# Antibody substitutions against a nucleotidyltransferase

The target is a nucleotidyltransferase from Alphaproteobacteria.

Target sequence: MARVNHLVWRKQNEIERIARIIRACFEPEKVQAAQPGTIRRIILIGPYARRSWYEDRHTIQFSDYEFWIVVNHPAFKDERCWQRVRDVIDSELGNRCAVDFDIYSRADIRIAGIERDTFILDRIEAGITLYRASRDAPLNERERREAGR

Starting antibody Fv, with heavy (H:) and light (L:) chains each numbered sequentially: VH: EVQLVQSGAEVKKPGASVKVSCKASGYIFTAFWIHWVRQAPGQGLEWIGGIYPANGDTKYRQKFQGRVTMTADTSTSTVYMELSSLRSEDTAVYYCARGAPGHNGFASTTRLNVWGQGTLVTVSS VL: DVQVTQSPSSLSASVGDRVTITCRSSQSFRSSSGRIRVSWYLHKPGKAPQLLIYEISNRASGVPDRFSGSGSGTDFTLTISSLQPEDFATYYCMQVYGSSTTFGQGTKVEIK

Predicted complex (target, then binder):
């Protein structure tokens, strides 16, 4: 994908596959309470988005893939849901693809904006959007400007 | 402005219980974890546990499991930490602190950026 | 059962010195809970702790740029590039791994 061109092809492929796994894990067939559109956003953050990752094959030390996920309902922030997602990623891609998830609902993001919480806002600004559900509302000023034009 | 204001100092005898309050203001109380951290005299900081007020979910350090209970009253935006079967080594300053927004158990302690003023609990015979 | 060890336990330095504090974990797992996340706190007597660095390398709001964090695996570092008089304090790392949260024992920085 052009948005992650700075990464070698293997990492681009892993990131794309992880994003697909996340979306697939919240289809109705796989999660009893899930509905289509449960996942609103998948945003790559952290070292791979900031171009500051490390990889040391001799000590088996690698930067984790970090994802910022927006869900449509707070019920889907449950750690058990995301442990299952990690288990599927481990099964399909191997344990070399360690992942961290930061899970937020639309309400959490609105609260962070009201509270002027720069942690979340800075991650939105620095992140690379991998998936956006159709008609999902803007998350920050950059997206708002793009939508208004 | 975001604030956490704690109840006043307590003096207790061994075997008693203490209940420390932490009143939150200036933000949406139910959207953030509140954690408790203590420091005994001459010792470092020690995480005790936390609570997510929206649903009452709690996490406790294993050392305190069975002696600590955290509760939240959303009508007063107040979190309580009760520590029972007090011993002299429970003498400490107890702090409440606000974690990151949302119910992110994995990330709930990674950023404790708002702290209460501390509550001294003294346990002496 | 994670142990977190800071070193040194104390140090004395002059204004303008570069100070380095390390934080070491007994665990190095890249398990289903992800990586070890590290935060750094400054604590002065009679005051609440103050967040300096979160998630290894991000400065908290209002923290001067002389404070920086780095590290990977089990070894993490706080660096103060040019020590100032207001920087004498005890510094704590805090490690988060899964739902486990553990503070290091602290490093007291004394100004000569």
């Amino acid at each position: 994908m052009a948005r992650v061109n700075h990464l070698v092809w293997r990492k681009q492929n892993e990131i794309e596959r992880i994003a697909r796994i996340i979306r697939a894990c919240f289809e109705p067939e796989k999660v009893q309470a899930a509905q289509p559109g449960t996942i609103r956003r998948i945003i790559l953050i952290g070292p791979y988005a900031r171009r500051s990752w490390y990889e040391d094959r001799h000590t088996i030390q690698f930067s984790d893939y970090e994802f910022w996920i927006v869900v449509n309902h707070p019920a889907f922030k449950d750690e058990r849901c995301w442990q299952r997602v990690r288990d599927v990623i481990d099964s399909e891609l191997g344990n070399r693809c360690a992942v961290d998830f930061d899970i937020y609902s639309r309400a959490d993001i609105r609260i962070a904006g009201i509270e002027r919480d720069t942690f979340i806002l800075d991650r939105i600004e620095a992140g690379i959007t991998l998936y956006r559900a159709s008609r999902d509302a803007p998350l920050n000023e950059r997206e708002r400007r793009e939508a208004g034009r | 402005e975001v604030q956490l204001v704690q109840s006043g100092a307590e003096v207790k005898k061994p075997g008693a219980s203490v209940k420390v309050s932490c009143k939150a203001s200036g933000y949406i109380f139910t959207a953030f974890w509140i954690h408790w951290v203590r420091q005994a005299p001459g010792q470092g900081l020690e995480w005790i546990g936390g609570i997510y007020p929206a649903n009452g979910d709690t996490k406790y350090r294993q050392k305190f499991q069975g002696r600590v209970t955290m509760t939240a009253d959303t009508s007063t935006s107040t979190v309580y930490m009760e520590l029972s079967s007090l011993r002299s080594e429970d003498t400490a300053v107890y702090y409440c602190a606000r974690g990151a927004p949302g119910h992110n158990g994995f990330a709930s302690t990674t950023r404790l950026n708002v702290w209460g003023q501390g509550t001294l609990v003294t346990v002496s015979s | 059962d994670v142990q977190v060890t800071q070193s040194p336990s104390s140090l004395s330095a002059s204004v303008g010195d570069r100070v380095t504090i390390t934080c070491r974990s007994s665990q190095s797992f890249r398990s289903s809970s992800g990586r070890i996340r590290v935060s750094w706190y400054l604590h002065k007597p009679g005051k609440a702790p103050q967040l300096l660095i979160y998630e290894i390398s991000n400065r908290a709001s209002g923290v001067p740029d002389r404070f920086s964090g780095s590290g990977s695996g089990t070894d993490f570092t706080l660096t103060i590039s040019s020590l100032q008089p207001e920087d004498f304090a005890t510094y704590y790392c805090m490690q988060v791994y899964g739902s486990s949260t553990t503070f290091g024992q602290g490093t007291k920085v004394e100004i000569k």

All structures and binding effects here are computed predictions that only experiments could confirm.

1. What do H:N55D + H:N104F, in CDR-H2 and CDR-H3, do to the starting design? Predicted affinity increases. H:Asn104 only grazes target Ile103 and Tyr104, whereas H:Phe104 rests against target Lys77, whose long aliphatic stem can support a ring. Neither H:Asn55 nor H:Asp55 makes a lasting contact, so the phenylalanine is the likelier cause, though it is not tested alone. Both substitutions enter the working design.

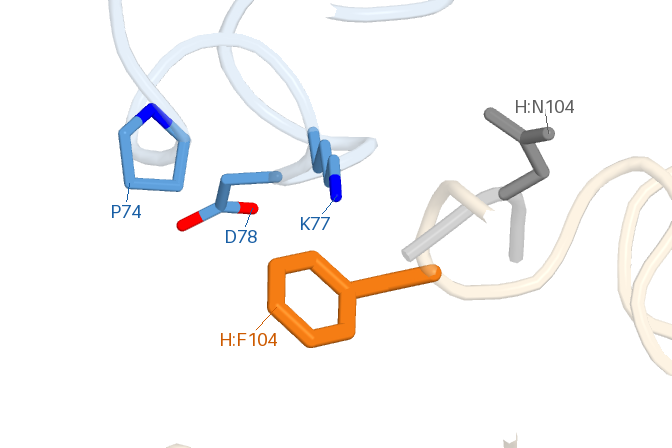
H:N104F near target Pro74, Lys77 and Asp78, with the old side chain gray, the new one orange and target residues blue. Throughout, dashed lines are the polar contacts of just the one model drawn; the text counts only contacts that most of the models share.

2. How does the working design respond to H:F106L + L:S32A, in CDR-H3 and CDR-L1? Predicted affinity decreases sharply, and the pair is discarded. H:Phe106 lies against target Glu79 and Ile103, while L:Ser32 brushes target Arg86 and Asp90. Losing the ring, the hydroxyl or both may be responsible, but the variant cannot be placed reliably on the target.

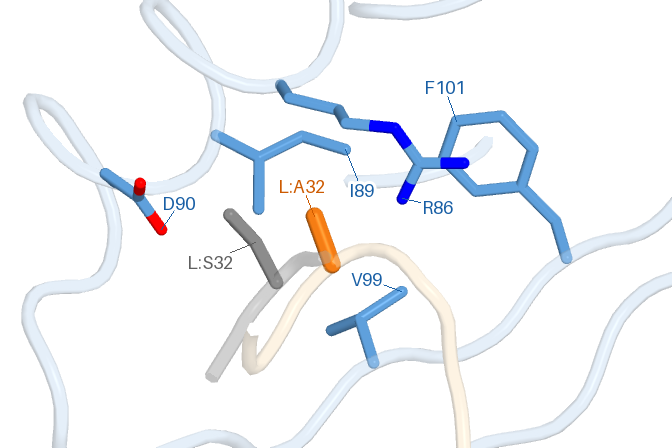
L:S32A beside target Arg86, Ile89 and Asp90.

3. What about H:F106M on its own? This decreases predicted affinity. Methionine gives up the packing against target Glu79 and Ile103 and only just reaches target Phe101. Both side chains are hydrophobic, which suggests that the ring's broad, rigid shape matters here. H:Phe106 stays.

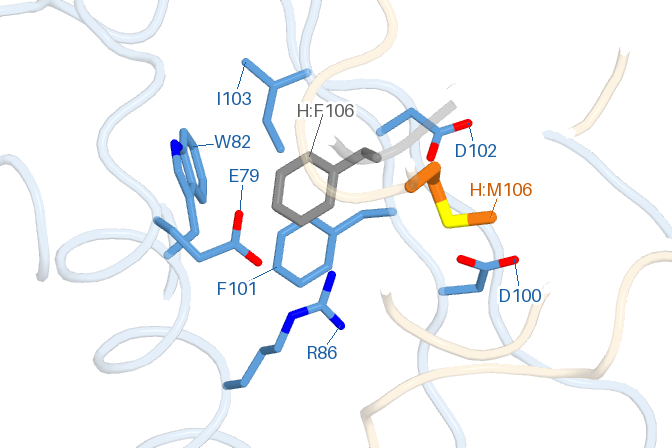
H:F106M among target Glu79, Phe101 and Ile103.

4. What follows from H:F32I in CDR-H1? The result is a decrease in predicted affinity. H:Phe32 leans on target Ile111 and Glu115, but isoleucine holds no steady contact, probably because it is too short. A new contact between H:Phe104 and target Asp78 does not appear to compensate, and H:Phe32 is retained.

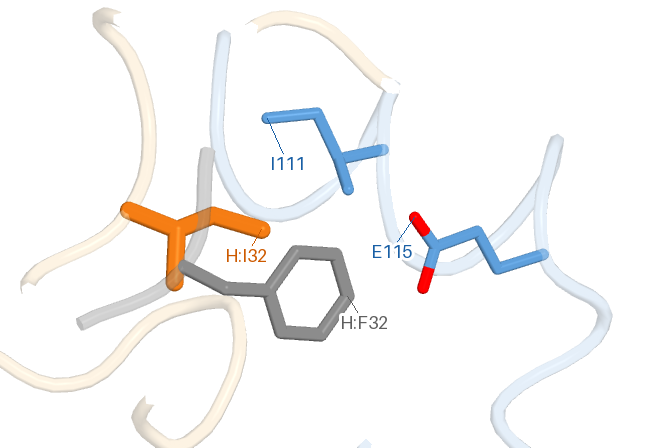
H:F32I with target Ile111 and Glu115.

5. What happens when H:Y27K + H:P101K put lysines into CDR-H1 and CDR-H3? Predicted affinity decreases greatly, so neither is kept. Beforehand, H:Tyr27 skims target Glu115 and H:Pro101 sits against target Ile120. A charge beside that nonpolar isoleucine could be costly, as could the loss of the tyrosine ring. With two substitutions and no dependable model of the complex, the cause remains open.

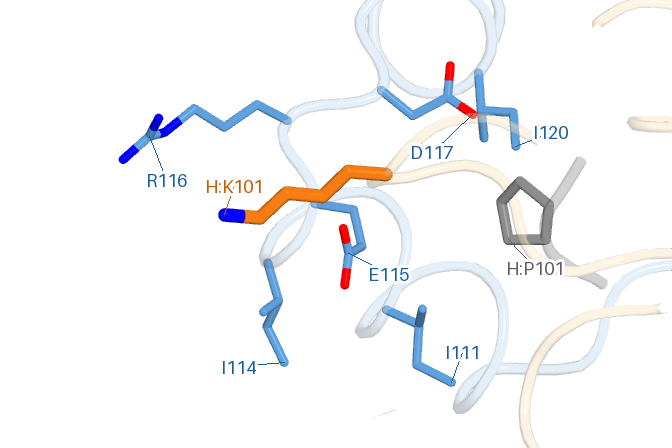
H:P101K near target Ile111, Glu115 and Ile120.

6. Does removing a framework hydroxyl with L:Y54F matter? Yes, predicted affinity increases. Either ring packs against target Phe119, and the less polar phenylalanine may suit that hydrophobic neighbour better. Elsewhere, L:Ser31 gains a backbone-to-backbone hydrogen bond with target Val99 and L:Ser32 settles against target Arg86, so the benefit could also be indirect. L:Phe54 joins the working design.

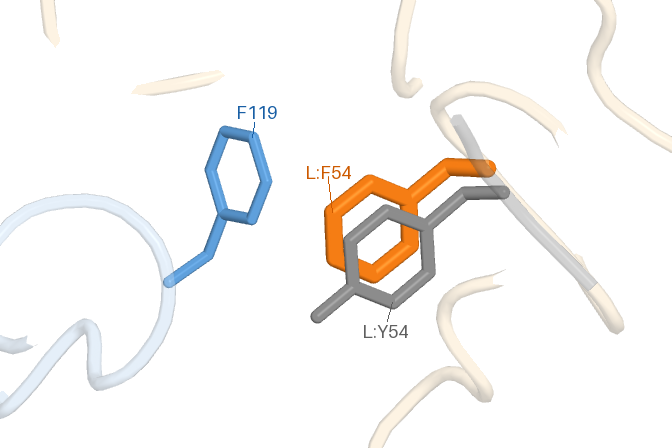
L:Y54F next to target Phe119.

7. What is the effect of H:R98L at the base of CDR-H3? There is a large decrease in predicted affinity. H:Arg98 forms a salt bridge with target Glu115, which an uncharged leucine cannot supply. Losing that pairing is a plausible explanation, although no trustworthy bound structure emerges to show it. The arginine stays.

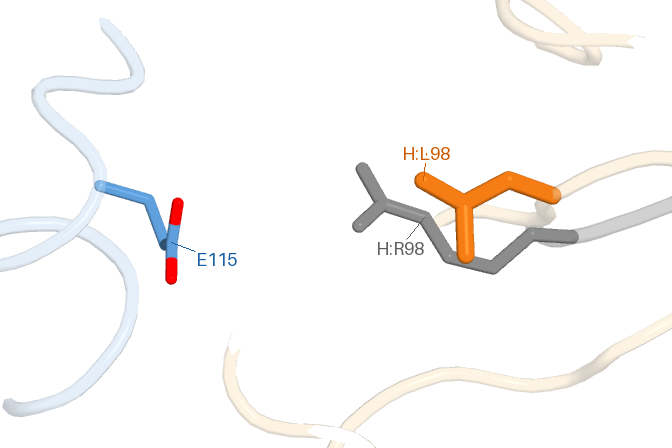
H:R98L with target Glu115.

8. How does L:N58F in CDR-L2 fare? Predicted affinity is about the same. L:Asn58 already touches target Phe119, and the new ring finds no further partner. Meanwhile, H:Arg111 loses its contact with that same Phe119, and L:Arg37 trades a salt bridge with target Asp100 for a hydrogen bond to the backbone of target Phe101. These shifts may cancel out, and the substitution is not adopted.

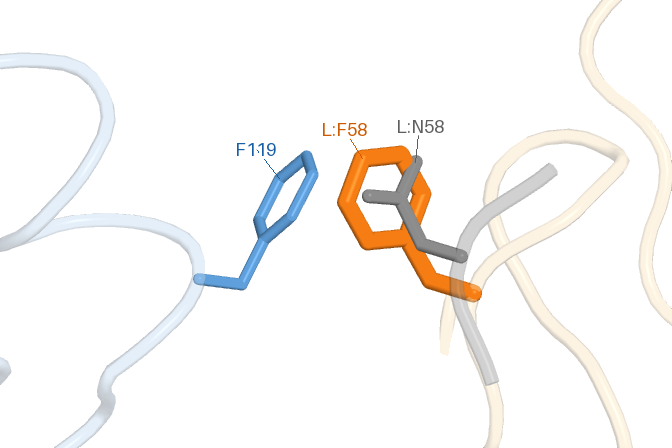
L:N58F beside target Phe119.

9. What does the larger side chain of L:S32Y do in CDR-L1? It leaves predicted affinity essentially unchanged. L:Ser32 now hydrogen-bonds with target Arg86 and Asp90 and nestles against them and Ile89. Tyrosine keeps a backbone hydrogen bond to Arg86 but lies against target Glu79, Trp82 and Gln83 instead. The bond from L:Ser31 to target Val99 disappears, as does the bridge from L:Arg37 to target Asp100. New packing seems only to offset the lost polar contacts, and serine remains.

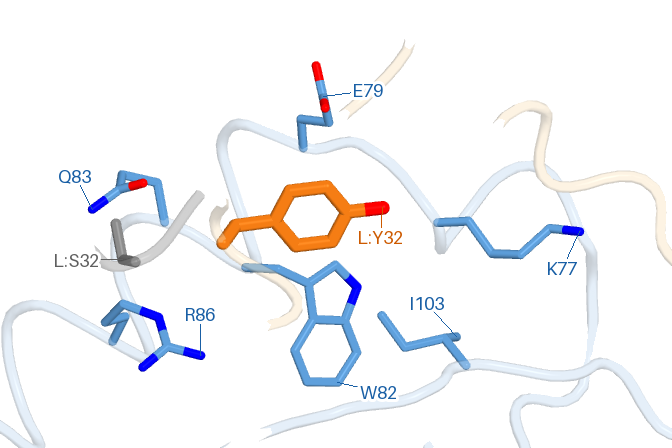
L:S32Y among target Glu79, Trp82, Gln83 and Arg86.

10. What comes of H:P101L in CDR-H3? Predicted affinity increases, and the leucine is carried forward. At this step H:Pro101 contacts target Ala112 and Ile120. Leucine keeps both and extends to target Asp108 and Ile111, apparently filling this largely hydrophobic helical surface more fully. H:His103 also gains packing against target Asp102, although H:Ala31 loses touch with target Ile111 and H:Phe104 with target Pro74.

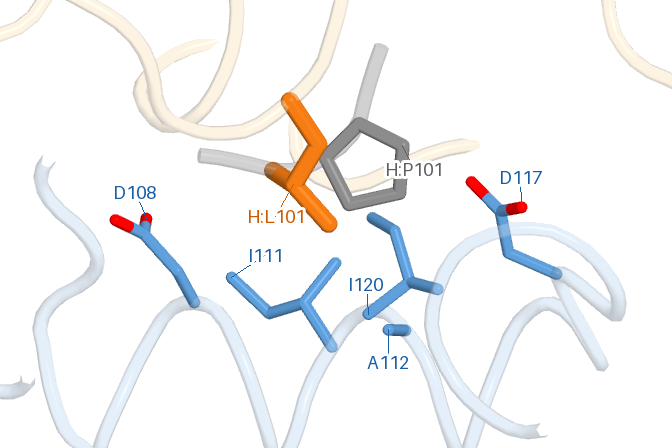
H:P101L with target Asp108, Ile111, Ala112 and Ile120.

11. How does leucine's isomer compare, in H:L101I? With isoleucine, predicted affinity decreases. It still meets target Asp108 and Ile111 but no longer reaches Ala112 or Ile120. Since size and hydrophobicity hardly change, branching closer to the backbone probably fits this surface less well. The working design keeps H:Leu101.

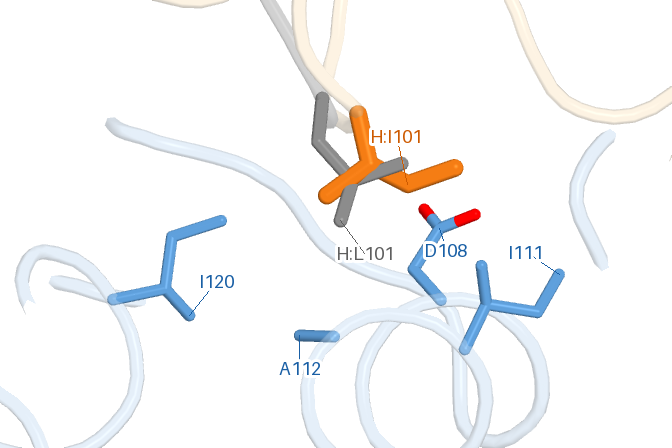
H:L101I with target Asp108, Ile111, Ala112 and Ile120.

12. What if arginines in CDR-H3 and CDR-L1 become aromatic, through H:R98W + L:R35Y? Predicted affinity decreases steeply, and both arginines are retained. H:Arg98 pairs with target Glu115, and L:Arg35 forms salt bridges with an acidic cluster of target Asp64, Glu66 and Asp100. Neutral rings cannot replace those charge pairs, though the variant's own binding geometry is uncertain. Step 7 shows that replacing H:Arg98 can be very costly by itself, so the share due to L:R35Y is unknown.

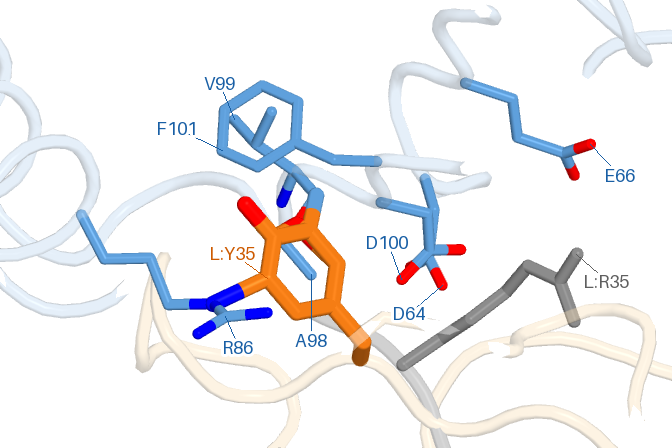
L:R35Y near target Asp64, Glu66 and Asp100.

13. Does adding a negative charge to CDR-L3 with L:S99E make a difference? Predicted affinity holds roughly steady. Neither serine nor glutamate engages the target consistently, which probably explains the indifference. L:Ser99 stays.

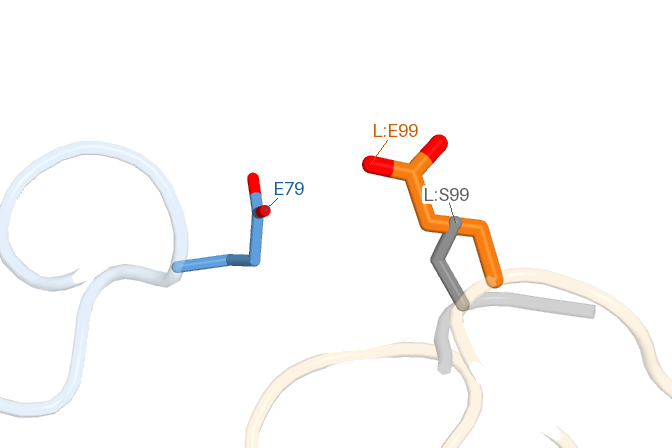
L:S99E with target Glu79.

14. What happens when H:H103G removes a CDR-H3 side chain? There is little change in predicted affinity. H:His103 packs against and hydrogen-bonds to target Asp102, and glycine loses both interactions. The backbone-to-backbone hydrogen bond with target Ile103 survives, suggesting that the main chain does the more important work along this strand. The histidine is left in place.

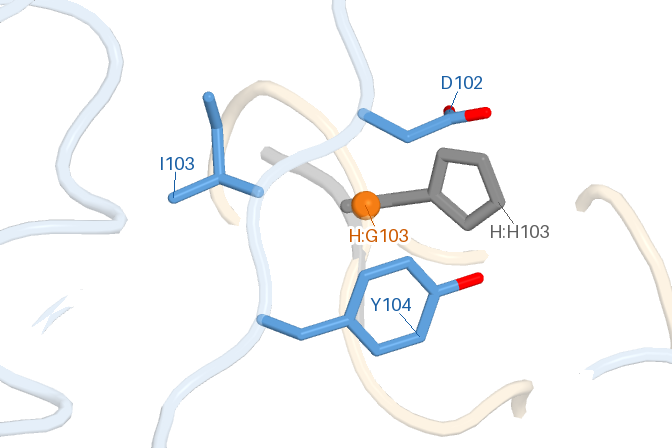
H:H103G alongside target Asp102, Ile103 and Tyr104.

The best design is the one from step 10, carrying H:N55D + H:P101L + H:N104F + L:Y54F. Its predicted affinity is far higher than that of the starting design, and its interface is modelled with moderate confidence.

Final sequence: VH: EVQLVQSGAEVKKPGASVKVSCKASGYIFTAFWIHWVRQAPGQGLEWIGGIYPADGDTKYRQKFQGRVTMTADTSTSTVYMELSSLRSEDTAVYYCARGALGHFGFASTTRLNVWGQGTLVTVSS VL: DVQVTQSPSSLSASVGDRVTITCRSSQSFRSSSGRIRVSWYLHKPGKAPQLLIFEISNRASGVPDRFSGSGSGTDFTLTISSLQPEDFATYYCMQVYGSSTTFGQGTKVEIK

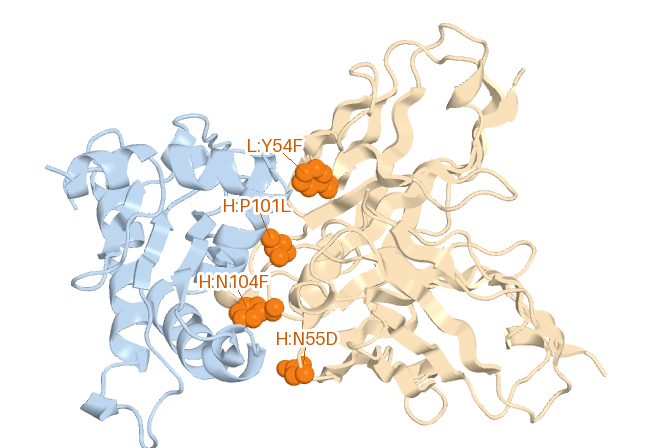
The final complex, with the target pale blue, the binder pale orange and side chains that differ from the start as orange spheres.

Against this target, the predictions favor positive charge opposite its acidic residues: H:Arg98 at Glu115, H:Arg111 at Asp117, L:Arg35 at Asp64, Glu66 and Asp100, and L:Arg37 at Asp100 and Asp102. Of these arginines, only H:Arg98 is tested alone.

They also favor hydrophobic side chains of particular shapes: H:Leu101 across target Ile111, Ala112 and Ile120, H:Phe32 on target Ile111, and L:Phe54 on target Phe119. H:Phe104, which ends up against target Lys77, Asp78, Glu79, Trp82 and Ile103, probably contributes too. H:Phe106 is preferred over methionine, although it is not among the final model's main contacts. At H:His103, the backbone hydrogen bond appears to be enough.

The predictions argue against removing the charge of H:Arg98, exchanging the contacting heavy-chain phenylalanines for aliphatic residues, or moving the branch point of H:Leu101. Extra aromatic bulk at L:Ser32 or L:Asn58 brings no expected gain.